Substitutions in a minibinder against a Kineococcus GAF domain-containing protein

The target is a GAF domain-containing protein from Kineococcus.

Target sequence: MPAAPAHRDEPRRLASLHELDVDATSADVELRALATDAARALGMPAALISMVDGDRQWFAARRGLGGVIGYDVAQTPREVSFCAHVVAAEHAIAVPDATHDQRFADNALVTGPEHLRAYAGAPILDGDGLPLGALCVLDREPRDLDETALAVLGELAASVSEVLRRHRSPRGGATGGPDRRA

Starting binder sequence: SLEEFVEKFLEEYKKKRGDNPPFLKVLRKQLSDNGIENPEKFSRREILSKLVDWLVKKREEKQ

Here is the predicted structure of the unmutated complex.
């Protein structure tokens, strides 16, 4: 119950993900700005652009994560990813309090010292509409998730999708993430 | 101005929550119908920035 199921077309989805090139470029600046706007739109302390790979999620951008979960990291196991649920569902997910949601109440980030409570995530899509990950916001406090703010989150996620579409290359498939430059 | 248009749209949208059409579809159409293709500077990115600023402002007013 703690992990999302694989996407219905996982091999094609992963192939598309591995074509991304998100190394330190103009994409990094734009992605950081969009994550900041998501946090501002929702009034929440942390935002991530999470790319959901086969066995991990890695963050193309992150802001304020350490203040929410107690430490700052560039990736986590896929099993604890809320964004993996957005990928599997192919639509936005809003969780005012994860302790009251059967998908997440037993998640290690919720039951553990990370104390995650509020989450909202909107899918990031490739040019064919395959979900690569999510733009999301996080809080260790429960939150009322305003419907207007959630709609704006979805539009910000569409902007993330556009940025990523401009930054694809054969090189991106080699790592599926930023580890070559870390 | 674009800021004034967005603010009025959001206030109208909140007043009609019981009969709400899909927010994103309505907003996109109204932006298009009111010159969101404004030829020189108003990208969807710029409009979203103003929406974010508006949300921040409304939250601060509630505090």
């Amino acid at each position: 119950m703690p992990a999302a199921p694989a996407h219905r077309d996982e091999p094609r989805r992963l192939a598309s993900l591995h074509e991304l090139d998100v190394d330190a470029t103009s994409a990094d600046v734009e992605l950081r700005a969009l994550a900041t706007d998501a946090a501002r739109a929702l009034g929440m302390p942390a935002a991530l652009i999470s790319m959901v790979d086969g066995d991990r999620q890695w963050f193309a951008a992150r802001r304020g994560l350490g203040g929410v979960i107690g430490y700052d990291v560039a990736q986590t196991p896929r099993e604890v990813s809320f964004c993996a649920h957005v990928v599997a569902a192919e639509h936005a997910i809003a969780v005012p309090d994860a302790t009251h949601d059967q998908r997440f109440a037993d998640n290690a980030l919720v039951t553990g010292p990370e104390h995650l409570r509020a989450y909202a995530g909107a899918p990031i899509l490739d040019g064919d509409g395959l979900p690569l990950g999510a733009l999301c916001v996080l809080d260790r406090e429960p939150r009322d998730l305003d419907e207007t703010a959630l709609a704006v989150l979805g539009e910000l996620a569409a902007s993330v999708s556009e940025v990523l579409r401009r930054h694809r290359s054969p090189r991106g498939g080699a790592t599926g993430g930023p580890d070559r430059r870390a | 101005s674009l800021e004034e248009f967005v603010e009025k749209f959001l206030e109208e949208y909140k007043k009609k929550r019981g009969d709400n059409p899909p927010f994103l579809k309505v907003l996109r159409k109204q932006l298009s119908d009111n010159g969101i293709e404004n030829p020189e500077k108003f990208s969807r990115r710029e409009i979203l920035s103003k929406l974010v600023d508006w949300l921040v402002k409304k939250r601060e007013e509630k505090q």

All structures and binding outcomes described here are computational predictions, and none has been measured experimentally.

The first variant combines Arg17Lys in binder helix 1 with Val52Leu in helix 3. Arg17 forms a salt bridge with target Glu147, and Val52 rests against target Asp37, Arg40 and Ala41. Predicted affinity declines sharply, and the starting sequence remains the working design. The variant cannot be placed reliably on the target. Lysine keeps the positive charge, so crowding by the longer leucine is a plausible cause, though the two effects are not separated here.

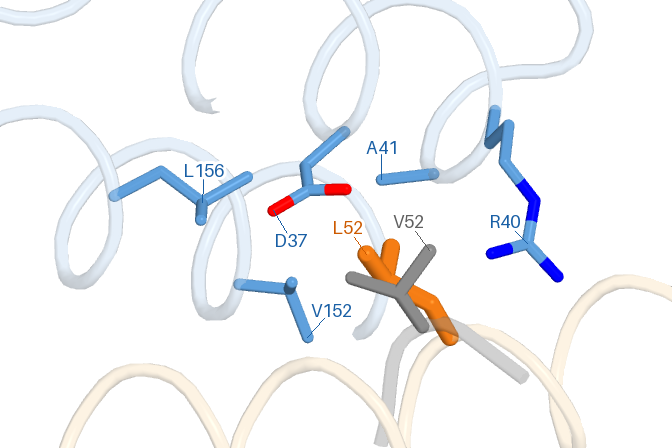
Val52Leu with target Asp37, Arg40, Ala41, Val152 and Leu156; in the close-ups, the old side chain is gray, the new one orange and target residues blue. These views use one predicted model apiece and draw its polar contacts as dashes; a bond that most other predictions lack is treated as absent in the text.

The next variant carries Arg17Tyr, Ser32Ile in helix 2 and Lys57Glu in helix 3. Of the original residues, only Arg17 steadily touches the target, at Glu147. This binder is predicted to outperform the working design by a wide margin, and all three substitutions are kept. None of the new side chains makes a lasting contact, so the Glu147 salt bridge appears dispensable. Binder Asn20 gains hydrogen bonds to target Glu155 and the Ala151 backbone, while binder Phe23 trades target Thr148 for Glu155. The benefit may come from this resettling and cannot be assigned to one substitution.

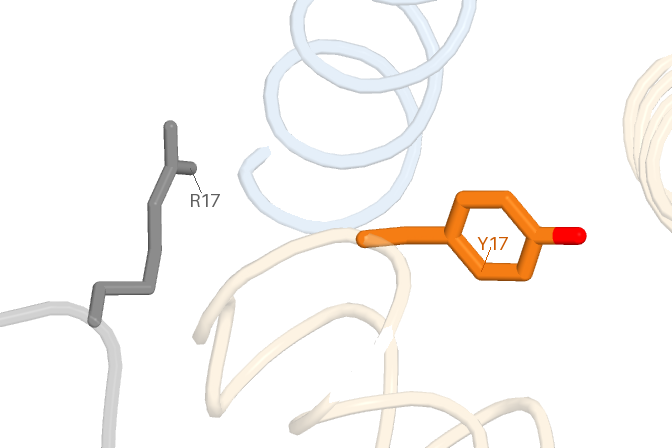
Arg17Tyr, with the old binder laid onto the new pose and no target residue close enough to draw.

Val52Tyr alone alters the residue facing target Asp37, Arg40 and Ala41. Computed affinity is much lower than that of the working design, which is retained. No dependable pose emerges. A large aromatic ring probably cannot fit where valine lies close against the target helix.

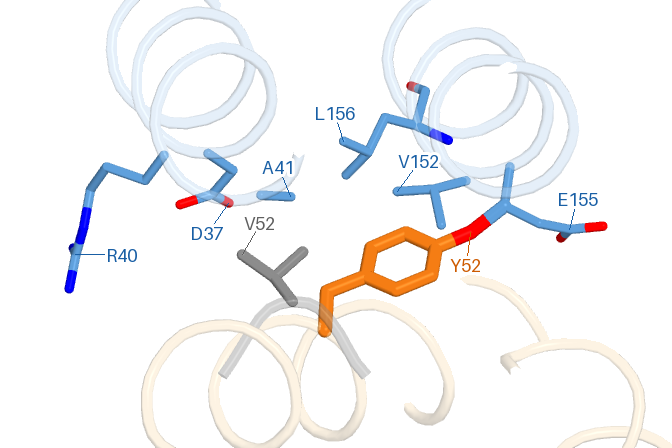
Val52Tyr with target Asp37, Arg40, Ala41, Val152, Glu155 and Leu156.

Tyr13Met, Leu48Glu and Arg59Gln are made together. Tyr13, in helix 1, hydrogen-bonds to target Glu155. In helix 3, Leu48 lies against target Glu155 and Leu156, and Arg59 hydrogen-bonds to the backbone of target Arg40 and Ala41 while touching Gly43. The modelled interaction is greatly weakened, and the variant is dropped. Met13 has no steady contact, and Gln59 keeps only the bond to Ala41. Glu48 still touches Leu156 and hydrogen-bonds to target Ser159, but puts a negative charge beside Glu155. Repulsion and lost hydrogen bonds may both contribute.

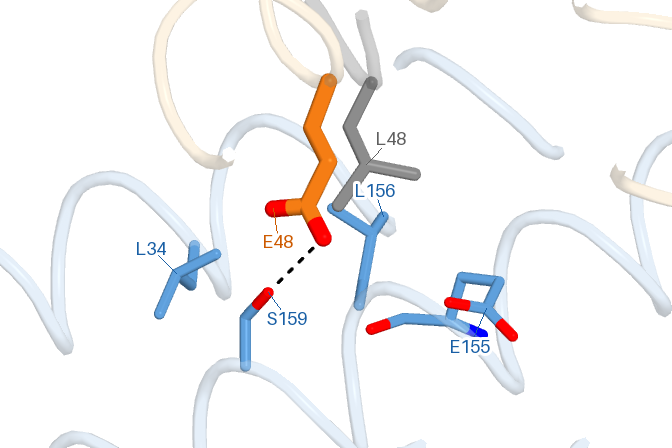
Leu48Glu with target Leu34, Glu155, Leu156 and Ser159.

Leu48Asn, Val52Leu and Val56Asp all fall in helix 3. Leu48 contacts target Glu155 and Leu156, Val52 the Asp37, Arg40 and Ala41 patch, and Val56 the same Arg40. Binding is predicted to be far weaker than for the working design, and none is adopted. With no reliable placement, the cause is uncertain, but making two nonpolar contacts polar while enlarging a third could disrupt the whole helix face.

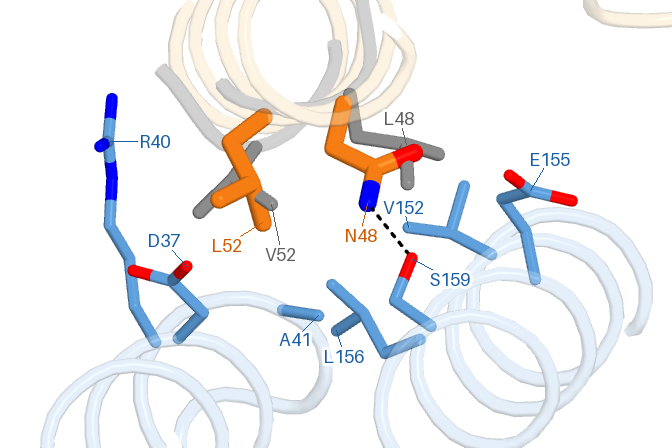
Val52Leu and Leu48Asn with target Asp37, Arg40, Ala41, Val152, Glu155, Leu156 and Ser159.

Arg44Leu replaces a helix 3 residue that forms a salt bridge with target Glu155 and hydrogen-bonds to its backbone and to Ser159. For this variant, predicted affinity falls steeply, so Arg44 stays. Leu44 only grazes Ser159, and two other contacts lapse, binder Asn20 with the target Ala151 backbone and binder Phe23 with target Val152. The site likely needs a long, positive hydrogen-bond donor, which leucine cannot supply.

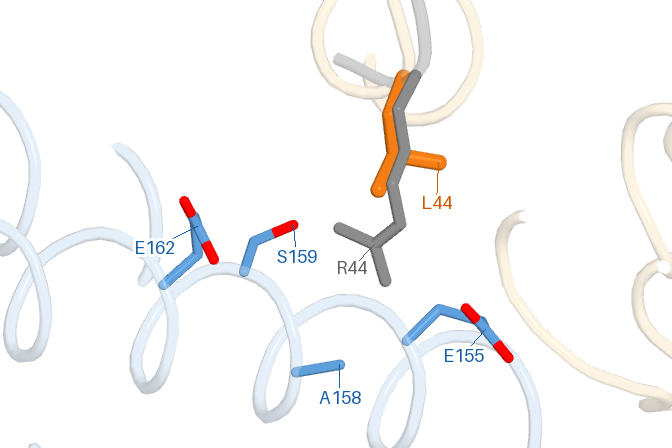
Arg44Leu with target Glu155, Ala158, Ser159 and Glu162.

Phe5Lys and Glu12Gln change two helix 1 residues without steady target contacts. The resulting binder outperforms the working design in the prediction and takes its place. Neither new residue engages the target. Binder Pro22 gains contact with target Glu147, while Asn20 loses its bond to the Ala151 backbone and Arg44 keeps its salt bridge but loses its other hydrogen bonds. These contacts do not readily explain the gain.

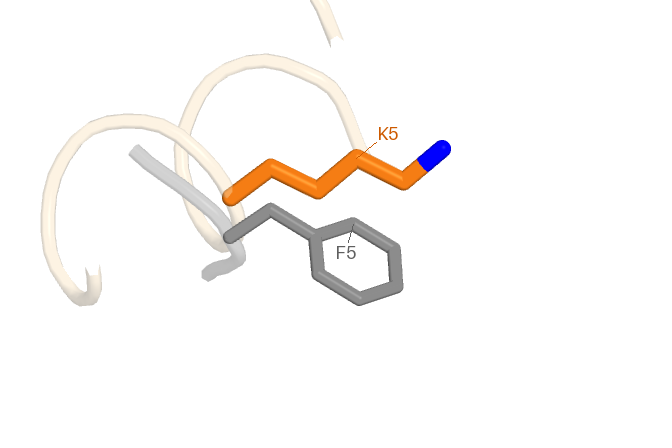
Phe5Lys, with the old binder laid onto the new pose and no target residue near enough to draw.

Phe23Arg is paired with Val52Asn. Phe23, in helix 2, covers target Ala151, Val152 and Glu155, and Val52 meets target Asp37, Arg40 and Ala41. Expected affinity is far below that of the working design, and the pair is discarded. The model finds no convincing complex. Both substitutions put polar groups into nonpolar packing sites, where shedding water would be costly, and either could be responsible.

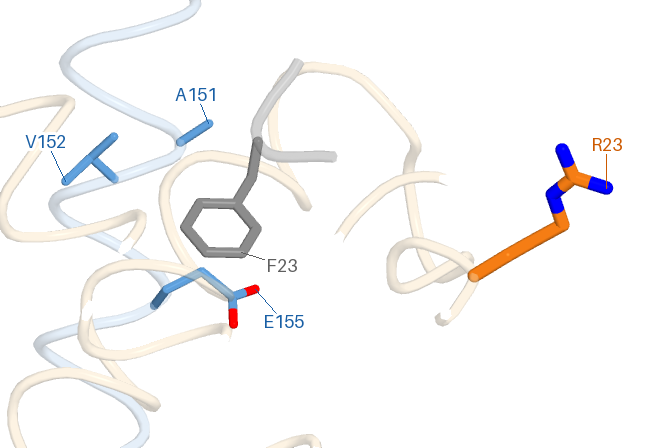
Phe23Arg with target Ala151, Val152 and Glu155, the variant laid onto the earlier design's pose.

Tyr13Ile, Phe23Glu and Arg59His replace, respectively, a hydrogen-bond partner of target Glu155, the ring over target Ala151, Val152 and Glu155, and the donor to the backbone of target Arg40 and Ala41. The computed interaction is much weakened, leaving the working design unchanged. The pose is too uncertain to read. Isoleucine lacks the hydroxyl, glutamate would bring like charge toward Glu155, and histidine has less reach than arginine, but their shares are unknown.

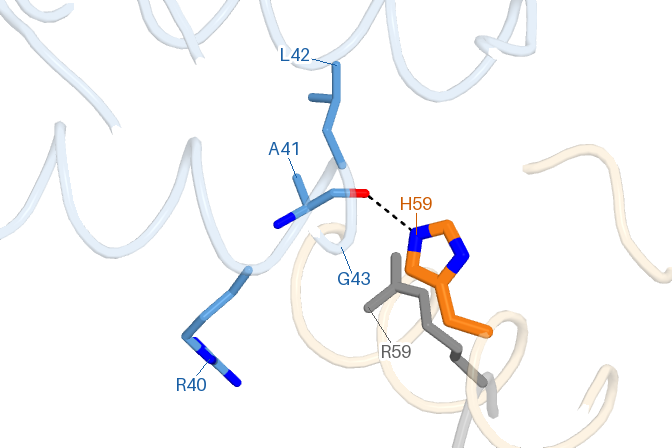
Arg59His with target Arg40, Ala41, Leu42 and Gly43.

Gln30Met changes a helix 2 residue that has no regular contact with the target. Binding is predicted to improve relative to the working design, and Met30 is carried forward. It too makes no steady contact. Binder Arg59 regains target Gly43, while binder Leu51 loses target Val152. The effect is presumably indirect, perhaps through packing within the binder.

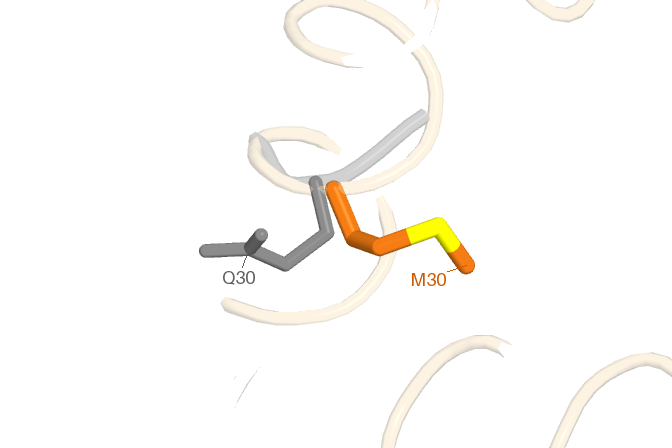
Gln30Met, with no target residue close enough to draw.

Leu48Arg alters a residue that now rests on target Glu155. Modelled affinity declines greatly, and Leu48 is retained. Arg48 forms a salt bridge with target Asp37, touches Leu156 and hydrogen-bonds to Ser159. However, the pose shifts, and binder Arg45 loses both its own Asp37 salt bridge and its contact with target Leu34. The new bridge thus seems to displace an existing one. Together with the glutamate and asparagine variants, this suggests that position 48 prefers a nonpolar side chain.

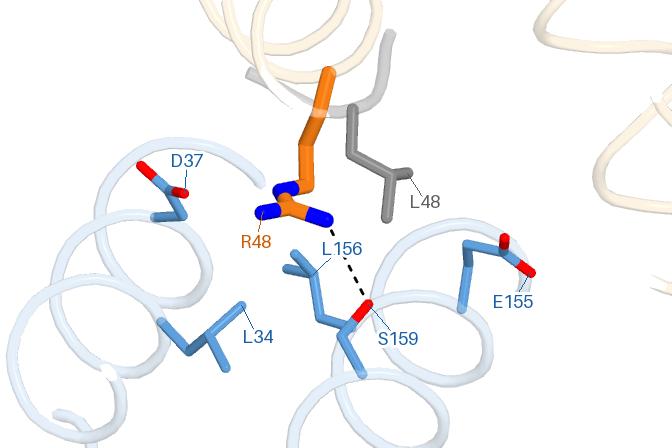
Leu48Arg with target Leu34, Asp37, Glu155, Leu156 and Ser159.

Val52Met and Arg59Trp change the residue against target Asp37, Arg40 and Ala41 and the one that bonds to the Arg40 and Ala41 backbone beside Gly43. This binder is predicted to underperform the working design badly and is set aside. It has no trustworthy pose. Methionine may overfill the valine site, and tryptophan is poorly suited to reproducing arginine's hydrogen bonds.

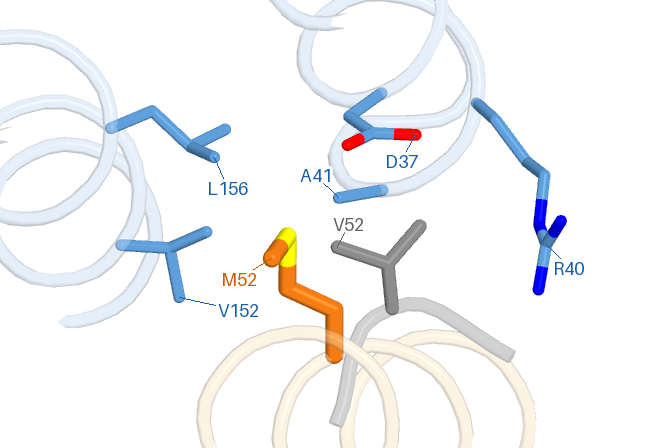
Val52Met with target Asp37, Arg40, Ala41, Val152 and Leu156.

The next variant combines Pro22Val in helix 2 with Arg44Ala and Leu55Ile in helix 3. Pro22 touches target Glu147 and Ala151, Arg44 pairs with target Glu155, and Leu55 contacts target Val152. Computed affinity is far lower, and the working design stands. The binder moves, bringing Val22 against a different surface, target Tyr71, Thr76, Pro77, Val80 and Leu109, while Ala44 and Ile55 hold no steady contacts. Altering three anchors at once, including the salt bridge, probably destabilizes the original placement.

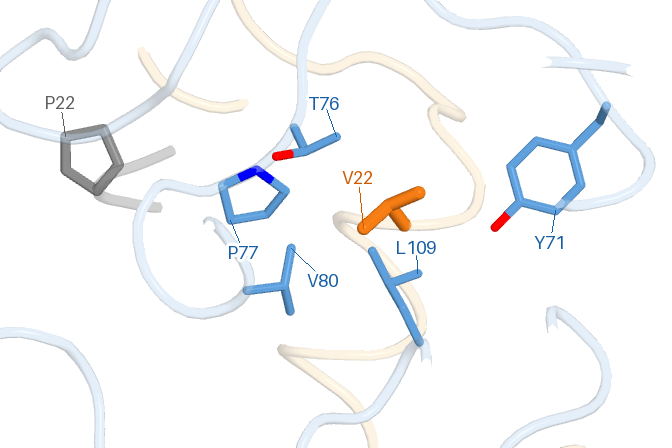
Pro22Val with target Tyr71, Thr76, Pro77, Val80 and Leu109, the old binder laid onto the new pose.

Arg59Lys shortens the residue that touches target Gly43 and hydrogen-bonds to the backbone of Arg40 and Ala41. The predicted interaction is essentially preserved, and the working design keeps Arg59. Lys59 only brushes target Arg40, Leu42 and Gly43. The backbone bonds therefore seem unnecessary, at least with a long, positive residue here, and their loss alone may not explain the earlier variants at this position.

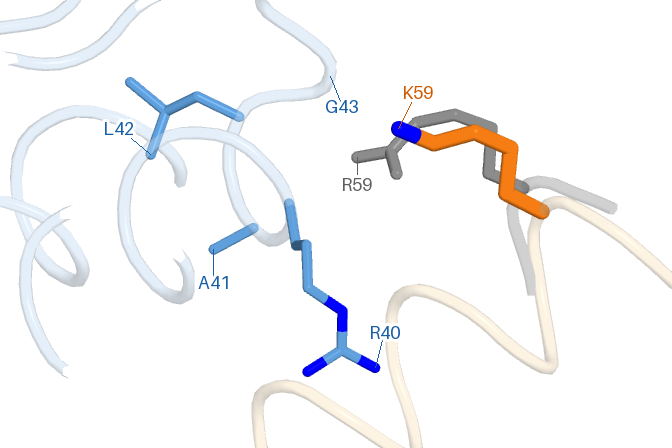
Arg59Lys with target Arg40, Ala41, Leu42 and Gly43.

Val52Leu is now made on its own, again at the site formed by target Asp37, Arg40 and Ala41. Predicted binding is much weaker than for the working design, so valine remains. Leu52 touches Asp37 and Ala41 but not Arg40. Binder Arg45 also loses target Leu34, and binder Leu48 loses target Glu155. One extra carbon and a different branch point appear enough to disturb the seating of helix 3, which may also help explain the earlier variants containing Leu52.

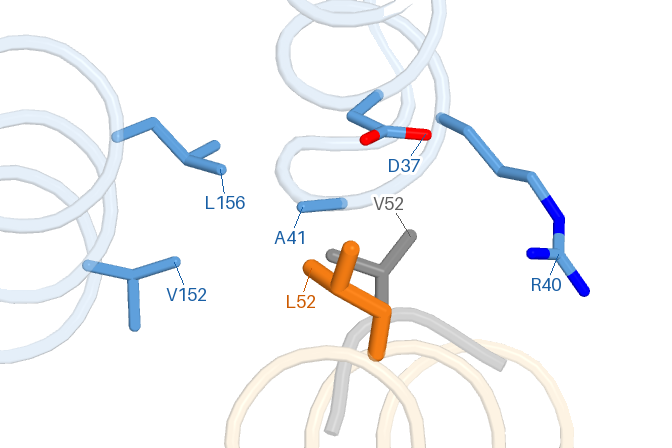
Val52Leu with target Asp37, Arg40, Ala41, Val152 and Leu156.

Lys41Glu reverses the charge of a binder loop residue with no steady target contact. Expected affinity holds about level, and the substitution is not adopted. Glu41 likewise does not engage the target, and only the contact of binder Arg59 with target Gly43 is lost. Charge at this position seems to matter little.

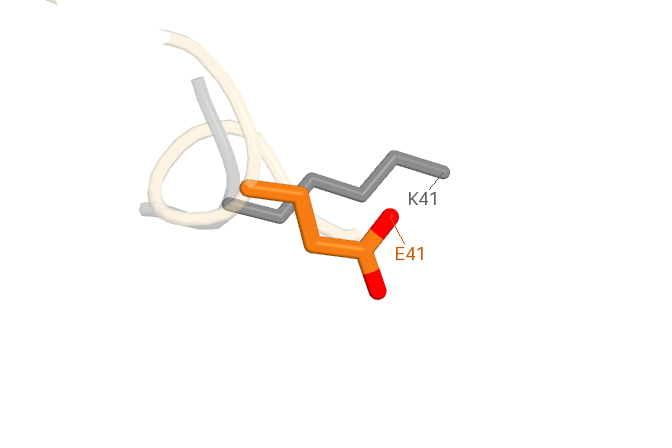
Lys41Glu, with no target residue near enough to draw.

The best design carries Phe5Lys, Glu12Gln, Arg17Tyr, Gln30Met, Ser32Ile and Lys57Glu. It is predicted to bind far better than the starting design, through a confidently modelled interface, although none of the six new residues steadily touches the target.

Final binder sequence: SLEEKVEKFLEQYKKKYGDNPPFLKVLRKMLIDNGIENPEKFSRREILSKLVDWLVEKREEKQ

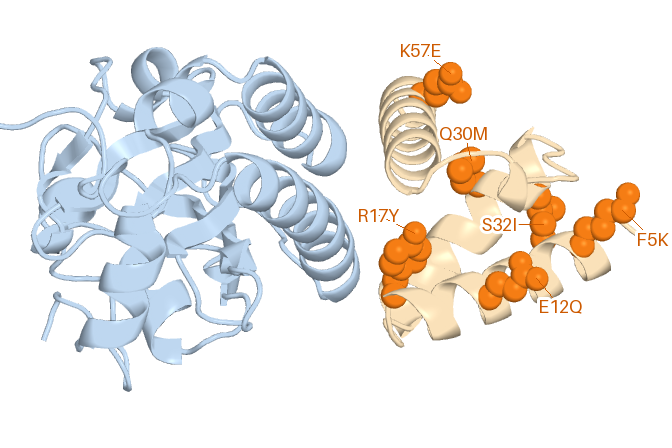
The whole final complex, with the target pale blue, the binder pale orange and side chains that differ from the start as orange spheres.

The predictions favor a binder whose helix 3 fits closely against two target helices, one bearing Asp37, Arg40 and Ala41 and the other Val152 and Glu155. On the binder, the clearest preferences are for compact, nonpolar valine at 52, leucine at 48, and arginine at 44 to pair with target Glu155. Position 59 accepts arginine or lysine. Binder Phe23, Leu55, Val56 and Pro22 supply further packing and Tyr13 a hydrogen bond to Glu155, though these were changed only in combinations. Binder Asn20 also bonds to Glu155, and binder Arg45 and Asp53 pair with target Asp37 and Arg40, respectively; none of the three was varied. The predictions disfavor larger side chains at 52, polar or charged groups in the packing sites, added negative charge near Glu155, and new salt bridges that displace existing ones. They favor keeping this contact face intact and seeking gains at the positions around it.